# Side-chain substitutions in a minibinder for dTDP-4-dehydrorhamnose 3,5-epimerase

The target is a bacterial dTDP-4-dehydrorhamnose 3,5-epimerase.

Target sequence: MDEPVKATQTVTPEGKSVAPLIDGVKIHHPVTHQDERGTLCEVYSRSWQFDDVPMVHAYLVTVRPGKVKGWALHHVQIDRYFFVSGVLKLVLYDAREGSPTRGMINELYFGELNRALVSVPPGIFHAVENVGTVDGLMFNIPSEPYHYEAPDKSLLPLENDVIPYSFALNRGH

Starting binder: GEKSIVIRVDDDFNLDGSEFSPILREAALALALAFLNNEDDEDEDEDVEVKFINDDGDEVVYNFDDDFLRRFR

Modelled complex:
């Protein structure tokens, strides 16, 4: 009988992933509080010392099953995504000149069972795919208010020659 | 006093759908607390209204009184 093989650690004792992140991307997993009236999960708190970026704007984002929102990149704005419900895949690609993680791709899964606040610096392409069967909900709490006259956003089609990632090949089973 | 937070949502999102009502209320409460706790102003001990509205003008409103919010702050 063969000896059992010890599993390679993929999460910390606090339940966080050990996979390397694109430089400057930050993830915070808040505690969910539950009592007889329901649940509460903090979206952002200064006590986390997560960043020094004030909350100036927030909006609710939905992603229908099987749909992808992206690719988008901001040149100035920091995005802070809080994943509320559903099963949402966040895909990041570091396009920044001079970044130590230039060219790196992160695939991260969040939702009701893995809620997180994720900070995405400028210069990183991002897309969110709903890989679940119900509508996905998330907040964006960006560093900048919306600027209708001078949009800070660059877009790419889902399939393109810049980002070496294909949603068709990476949808899993 | 009273504080009002207006959140715009996608036009296709069904604000009245029963399958989302508990999650939407949870989200509204979390946002209310995040905005209150992120402000430097101590006089934000107020009732909070969180309104979700789409481009069609459909809306859902959640009201949280100060006594309730203090339990989570």
């Amino acid at each position: 009988m063969d000896e059992p093989v010890k599993a390679t650690q993929t999460v910390t004792p606090e339940g966080k992933s050990v996979a390397p992140l694109i430089d400057g991307v930050k993830i915070h997993h808040p505690v969910t509080h539950q009592d007889e009236r329901g649940t509460l999960c903090e979206v952002y708190s200064r006590s986390w010392q997560f960043d020094d970026v004030p909350m100036v704007h927030a909006y609710l984002v939905t992603v229908r099953p099987g749909k992808v929102k992206g690719w988008a990149l901001h040149h100035v704005q920091i995005d802070r995504y809080f994943f509320v419900s559903g099963v949402l895949k966040l895909v990041l690609y570091d396009a920044r000149e001079g970044s130590p993680t230039r060219g790196m791709i992160n695939e991260l899964y969040f939702g009701e069972l893995n809620r997180a606040l994720v900070s995405v610096p400028p210069g990183i392409f991002h897309a969110v795919e709903n890989v679940g069967t119900v509508d996905g909900l998330m907040f964006n709490i960006p560093s900048e208010p919306y600027h209708y006259e001078a949009p800070d956003k660059s877009l790419l089609p889902l399939e393109n020659d810049v980002i070496p990632y294909s949603f068709a090949l990476n949808r899993g089973h | 006093g009273e504080k009002s937070i207006v959140i715009r949502v996608d036009d296709d999102f069904n604000l009245d759908g029963s399958e989302f009502s508990p999650i939407l209320r949870e989200a509204a409460l979390a946002l209310a607390l995040a905005f209150l706790n992120n402000e430097d102003d101590e006089d934000e001990d107020e009732d909070v209204e969180v309104k979700f509205i789409n481009d069609d003008g459909d809306e859902v409103v959640y009201n949280f009184d100060d006594d309730f919010l203090r339990r989570f702050r």

Nothing here is measured: all structures and effects on binding are a model's predictions.

## Design 1

F13M + D40N changes two loop residues of the starting binder, our first parent. It has no reliable placement on the target, so its contacts are unknown. The substitutions are predicted to be harmless but no help. The placement remains uncertain, and the parent stays.

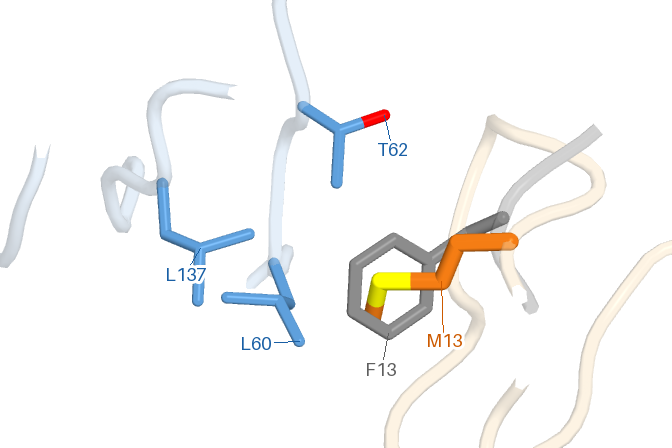
F13M near target L60, T62 and L137, with the old side chain gray, the new one orange and target residues blue. These views use one predicted model apiece and draw its polar contacts as dashes; only those that persist from model to model count as bonds in the text.

## Design 2

L24R + F52K + F68D puts charges in helix 1, strand 2 and helix 2, at positions without known contacts. The design underperforms in silico and is dropped. It too lacks a dependable pose; losing three hydrophobic side chains may weaken the fold.

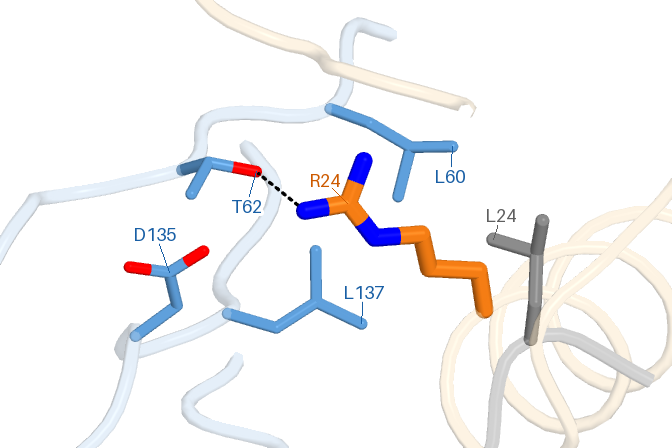
L24R near target L60, T62, D135 and L137.

## Design 3

I7W + L24V + D40Q alters strand 1, helix 1 and a loop, again without known contacts. It is predicted to bind worse and is discarded. No trustworthy pose emerges to explain why.

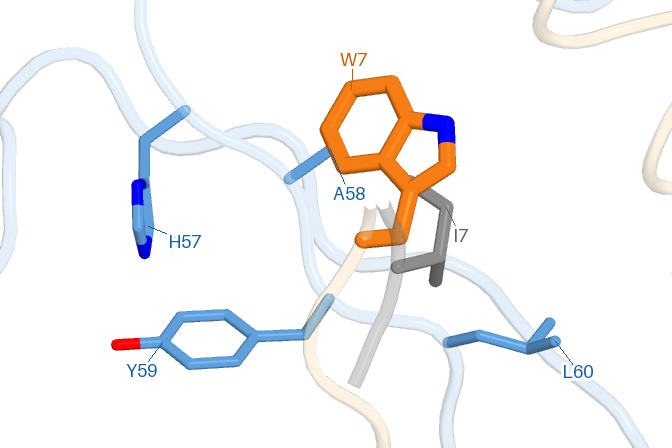
I7W near target H57, A58, Y59 and L60.

## Design 4

A30D + L33A + F35Y falls within helix 1, whose target partners are undefined. The trio is predicted to be harmful, so the parent remains. With the placement still unresolved, the cause is unclear.

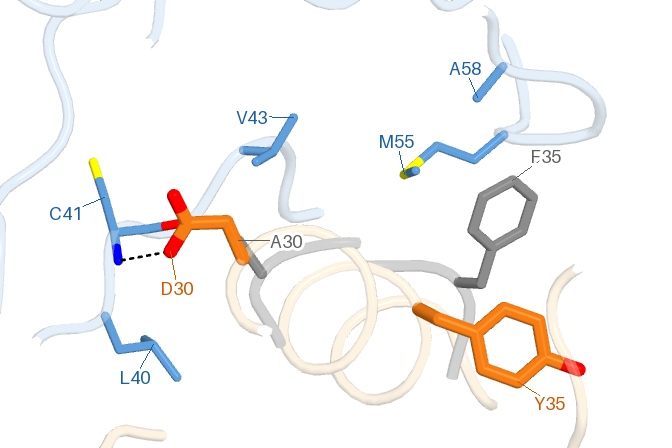
A30D and F35Y near target L40, C41, V43, M55 and A58.

## Design 5

A27M + A30G replaces two helix 1 alanines with no established contacts. The modelled interface improves greatly, and this becomes the parent.

The binder now has a defined position. M27 nestles against target F82, V84 and F139, while G30 grazes target L40, C41 and V43. Flexible methionine plausibly fills a hydrophobic patch while glycine lets the helix lie close, though their contributions cannot be separated.

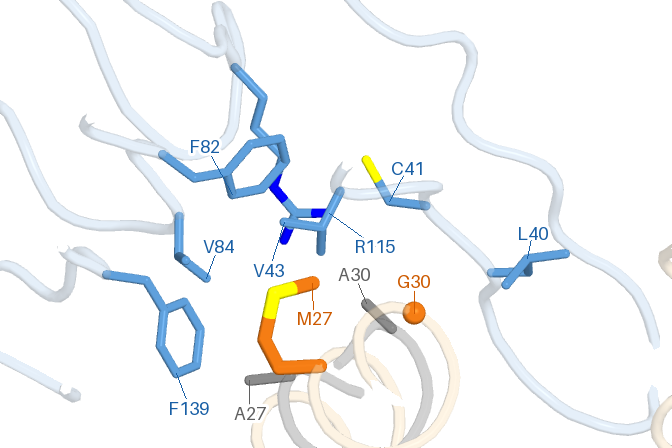
A27M and A30G with target L40, C41, V43, F82, V84 and F139.

## Design 6

L31F replaces a helix 1 leucine resting on target V43 and F139. It is predicted to bind better and is carried forward.

F31 keeps both partners and reaches target M55, A58 and I141, although binder N38 loses M55. This lone substitution earns the credit, probably because the ring fills the nonpolar site more completely.

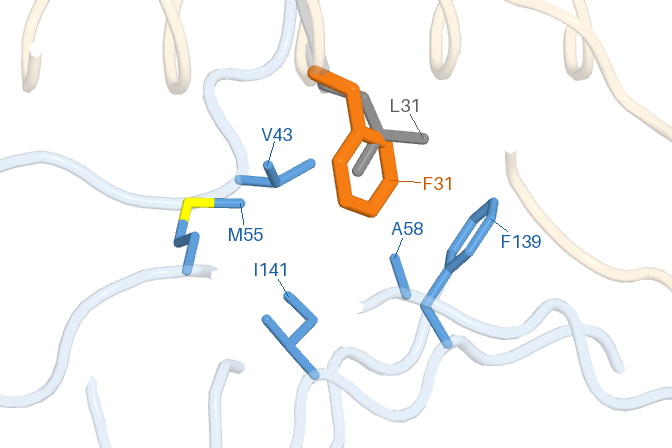
L31F with target V43, M55, A58, F139 and I141.

## Design 7

E26F + N37S changes helix 1. Binder E26 contacts target T39 and forms a salt bridge with target R115; binder N37 brushes target R46. The modelled interface deteriorates sharply, and the pair is rejected.

The pose becomes unreliable. Phenylalanine cannot pair with arginine's charge, a plausible cause, but N37S may contribute.

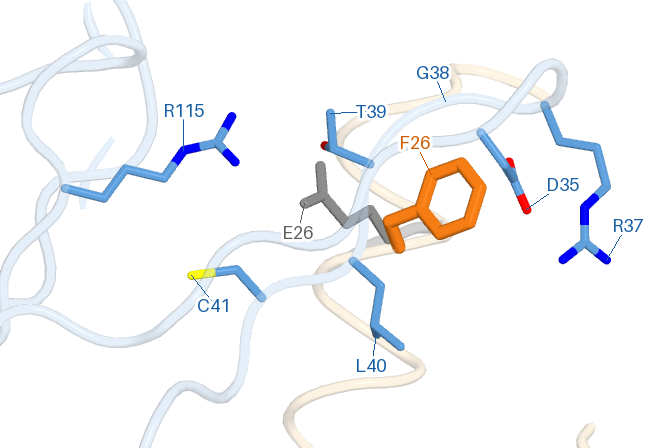
E26F with target T39, L40, C41 and R115.

## Design 8

F35Y + N37D + N38Q changes the end of helix 1, where F35 leans on target M55, N37 brushes target R46, and N38 contacts target Y44 and R46. The design outperforms its parent in silico and replaces it.

D37 lies against target R46 and hydrogen-bonds to its backbone. Q38 contacts target M55 and bonds to its backbone, while Y35 only skims that methionine. The new hydrogen bonds may anchor the helix end, but no substitution is isolated.

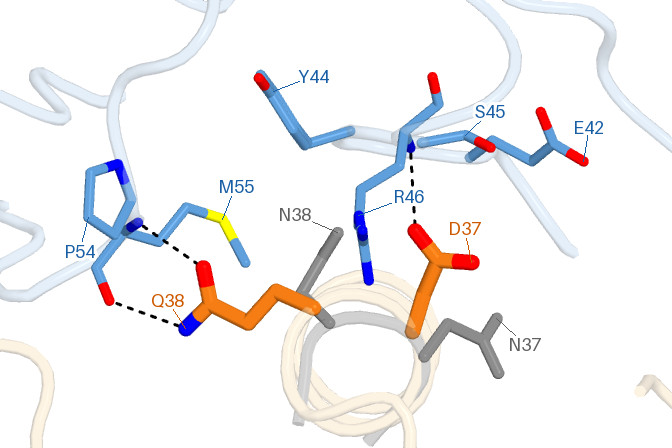
N38Q and N37D with target Y44, S45, R46, P54 and M55.

## Design 9

M27L + Y35F + D37M alters three helix 1 residues. M27 touches target F82, V84 and F139, Y35 skims target M55, and D37 bonds to target R46's backbone. It is predicted to bind much worse and is dropped.

L27 no longer reaches target F82, F35 still skims M55, and M37 grazes R46 without the hydrogen bond. Elsewhere, binder D10 and D12 lose packing against target T62, and binder E19 approaches the like-charged target D135. Leucine's shorter reach and the missing bond are both plausible causes.

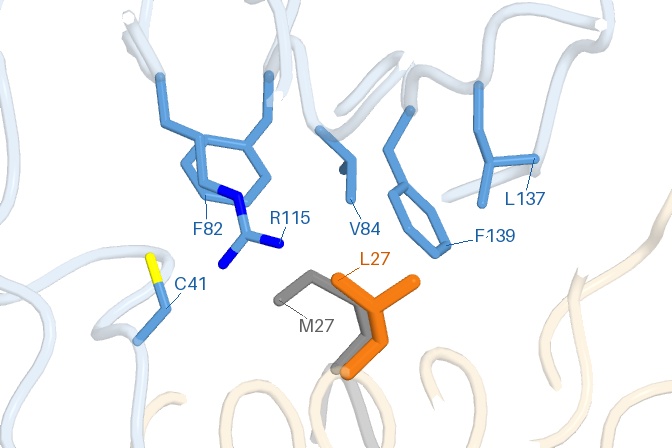
M27L with target F82, V84, L137 and F139.

## Design 10

F20Y + F52R replaces a helix 1 ring touching target L137 and a strand 2 ring touching target F139. The modelled interface deteriorates, and the parent is retained.

Y20 keeps L137 and hydrogen-bonds to target D135. R52 leaves F139 and merely brushes target L60, while binder D10 loses contacts with target V61 and T62. Arginine probably suits this hydrophobic surface poorly.

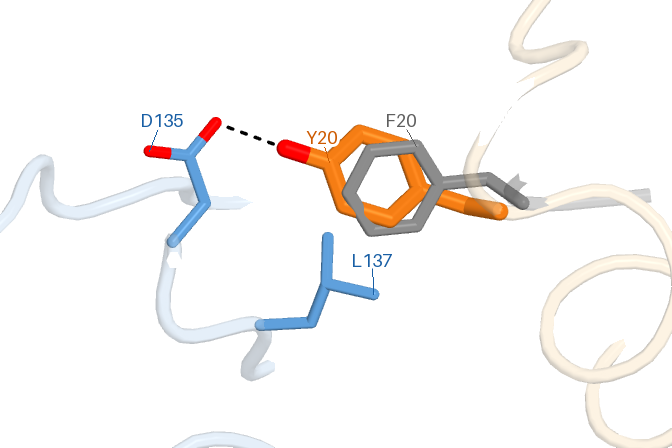
F20Y with target D135 and L137.

## Design 11

S18P + F20Y + R70K changes F20, which touches target L137, and two helical residues without steady target contacts. Predicted binding is essentially unchanged, so the parent stays.

Y20 again bonds to target D135, but binder D10 loses backbone hydrogen bonds to target L60 and T62, perhaps offsetting it. P18 and K70 remain unengaged. Tolerance of Y20 here points toward F52R as the liability in design 10.

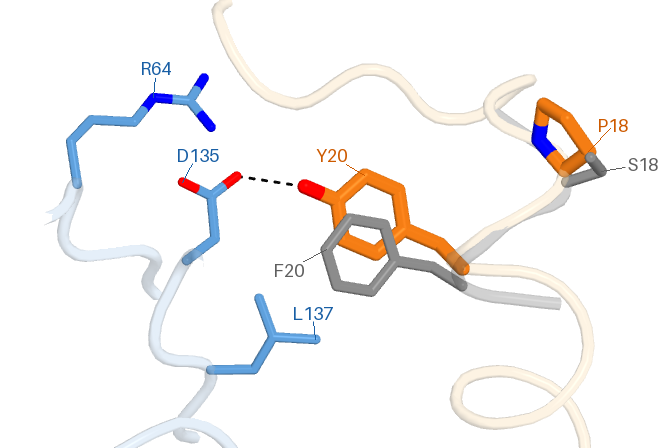
F20Y and S18P with target R64, D135 and L137.

## Design 12

L29I replaces a helix 1 leucine lying against target L40. It is predicted to be harmless, without advantage, and is not adopted. I29 keeps the contact, suggesting that either branching pattern fits.

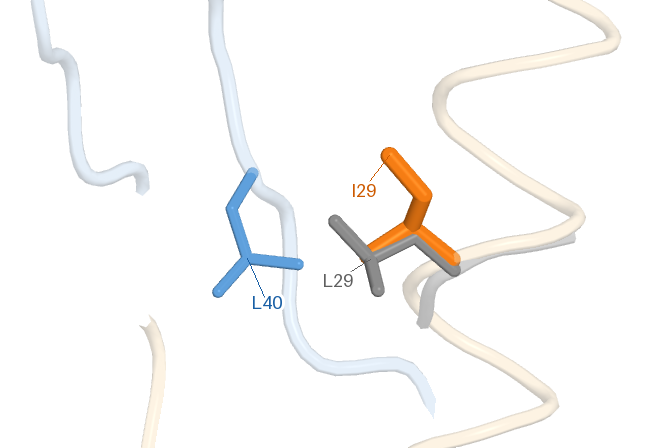
L29I with target L40.

## Design 13

F64Y + F68Y + R71S changes F64 in strand 3, which has no steady target contact, and two helix 2 residues that graze target R37. The design ties with the parent in silico, and the parent stays.

S71 hydrogen-bonds to target R37, while neither tyrosine holds a contact. This peripheral bond appears to add little.

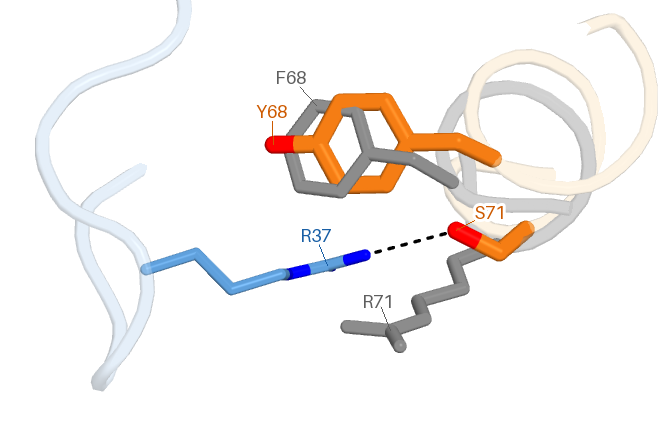
R71S and F68Y with target R37.

## Design 14

D12Y + F31K changes loop residue D12, which contacts target T62 and salt-bridges with target R64, and helix 1's F31, seated among target V43, M55, A58, F139 and I141. The pair is predicted to be very harmful and is discarded.

No reliable pose survives. Burying lysine among nonpolar residues is probably costly, as may be losing the salt bridge.

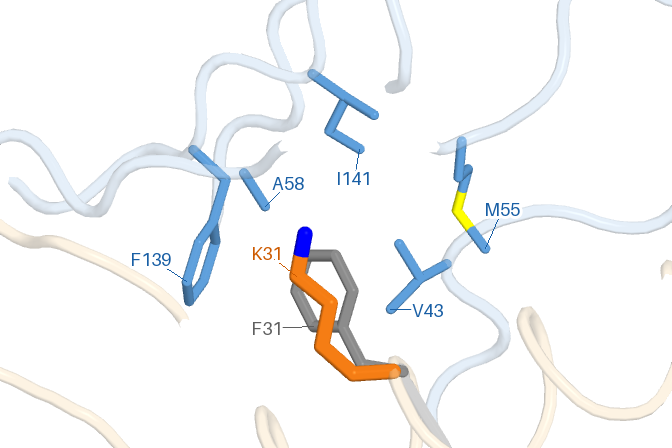
F31K, overlaid on the parent's pose, with target V43, M55, A58, F139 and I141.

## Design 15

M27A + Q38D shortens two helix 1 residues: M27 contacts target F82, V84 and F139, and Q38 bonds to target M55's backbone. The design underperforms badly in silico and is rejected.

The placement becomes uncertain even with G30 present. Alanine probably leaves the hydrophobic patch unfilled, while aspartate lacks glutamine's reach and hydrogen-bond donor.

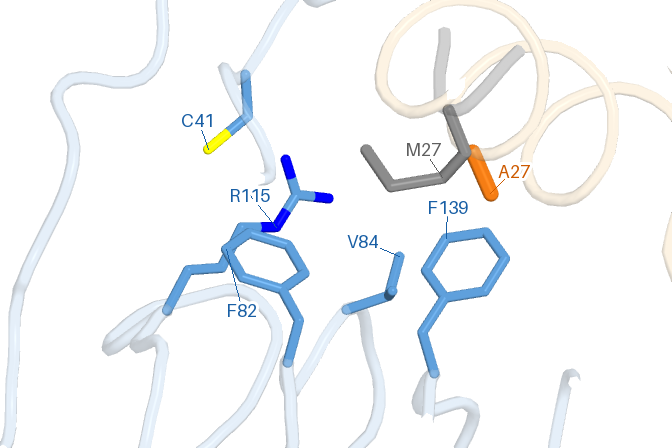
M27A with target C41, F82, V84 and F139.

## Design 16

I23L + A34L + D37Y changes helix 1, where I23 touches target V84, A34 fits against target Y44 and M55, and D37 bonds to target R46's backbone. The modelled interface deteriorates severely, so the parent stands.

The model cannot place this binder dependably. Leucine may crowd position 34, and tyrosine may disrupt the R46 interaction.

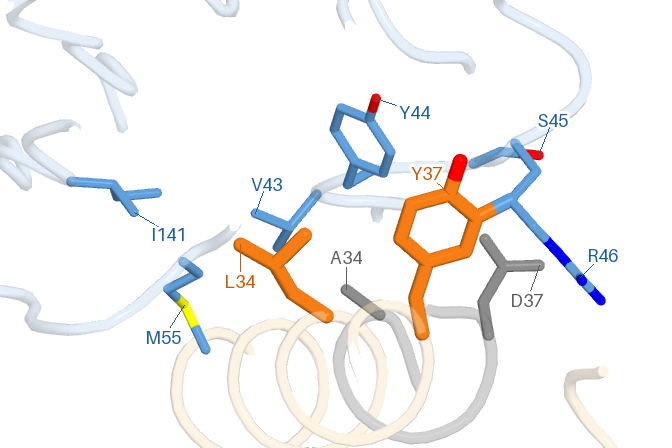
A34L and D37Y with target V43, Y44, R46 and M55.

## Design 17

I5L + F68Y changes I5 in strand 1, without steady target contact, and F68 in helix 2, which grazes target R37. Predicted binding holds level, and neither substitution is kept.

L5 remains unengaged. Y68 contacts target R37 and hydrogen-bonds to target D35, and binder D37 gains a salt bridge with target R46. Binder F72 loses target R37, however, so the changes may cancel.

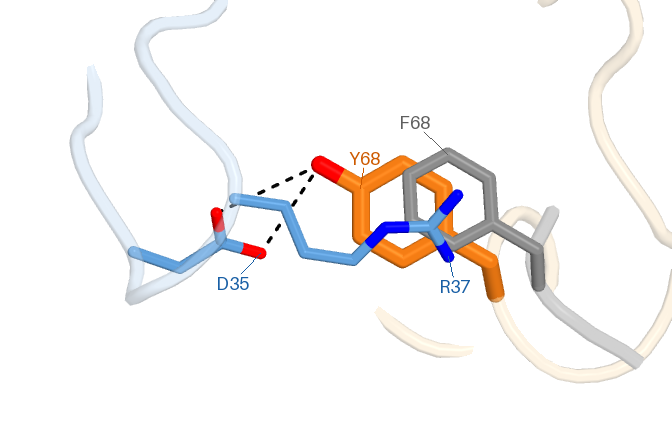
F68Y with target D35 and R37.

## Design 18

V9L + E26P changes V9 in strand 1, touching target L60, and E26 in helix 1, touching target T39 and salt-bridged to target R115. The design is predicted to bind far worse and is dropped.

L9 keeps L60 and P26 keeps T39, but the salt bridge disappears. Proline may also distort the helix. Together with design 7, this suggests that E26 matters, though neither isolates it.

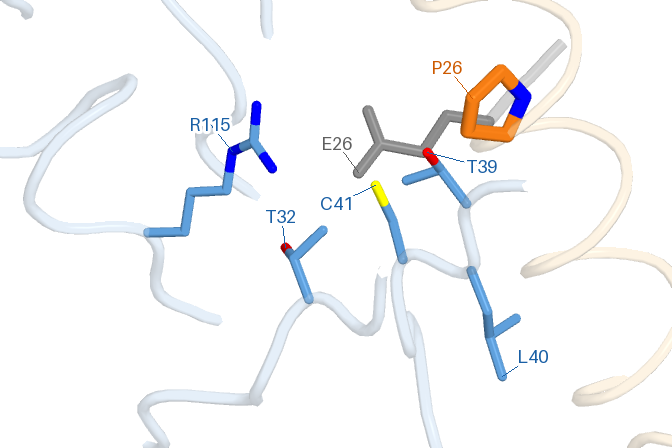
E26P with target T32, T39, L40, C41 and R115.

## What the target wants from a binder

The best is design 8, which carries A27M + A30G + L31F + F35Y + N37D + N38Q. It greatly outperforms the starting binder in silico and has a confidently modelled interface.

Final binder: GEKSIVIRVDDDFNLDGSEFSPILREMALGFALAYLDQEDDEDEDEDVEVKFINDDGDEVVYNFDDDFLRRFR

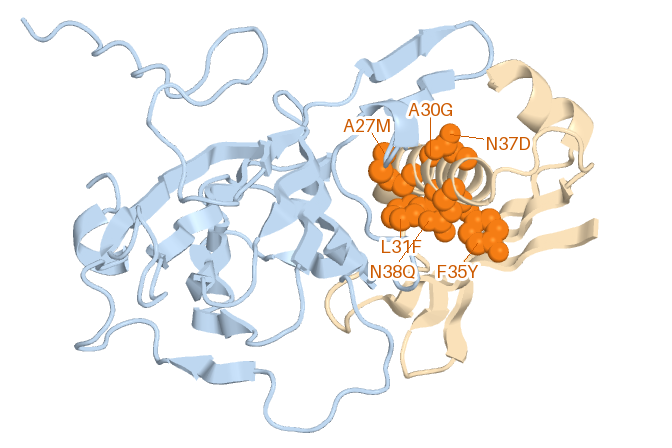
The final complex, with the target pale blue, the binder pale orange and substituted side chains as orange spheres.

The predictions favor a hydrophobic center on helix 1: long, flexible M27 against target F82, V84 and F139, and aromatic F31 among target V43, M55, A58, F139 and I141. Binder F52 also covers F139. Small side chains appear to suit binder positions 30 and 34, while position 29 accepts leucine or isoleucine.

Around this center, they favor matched polar groups: binder E26 with target R115, D12 with target R64, and D37 and Q38 with the target backbone at R46 and M55. Binder R8 and D10 add backbone pairing along target A58 to L60. Apart from F31 and position 29, these preferences rest on combined substitutions or modelled contacts alone.

The predictions argue against charges at binder positions 31 and 52, shortening M27, enlarging A34, and giving up the acids at 26 and 37. Extra hydrogen bonds from positions 20, 68 and 71 bring no net predicted gain in the combinations tried.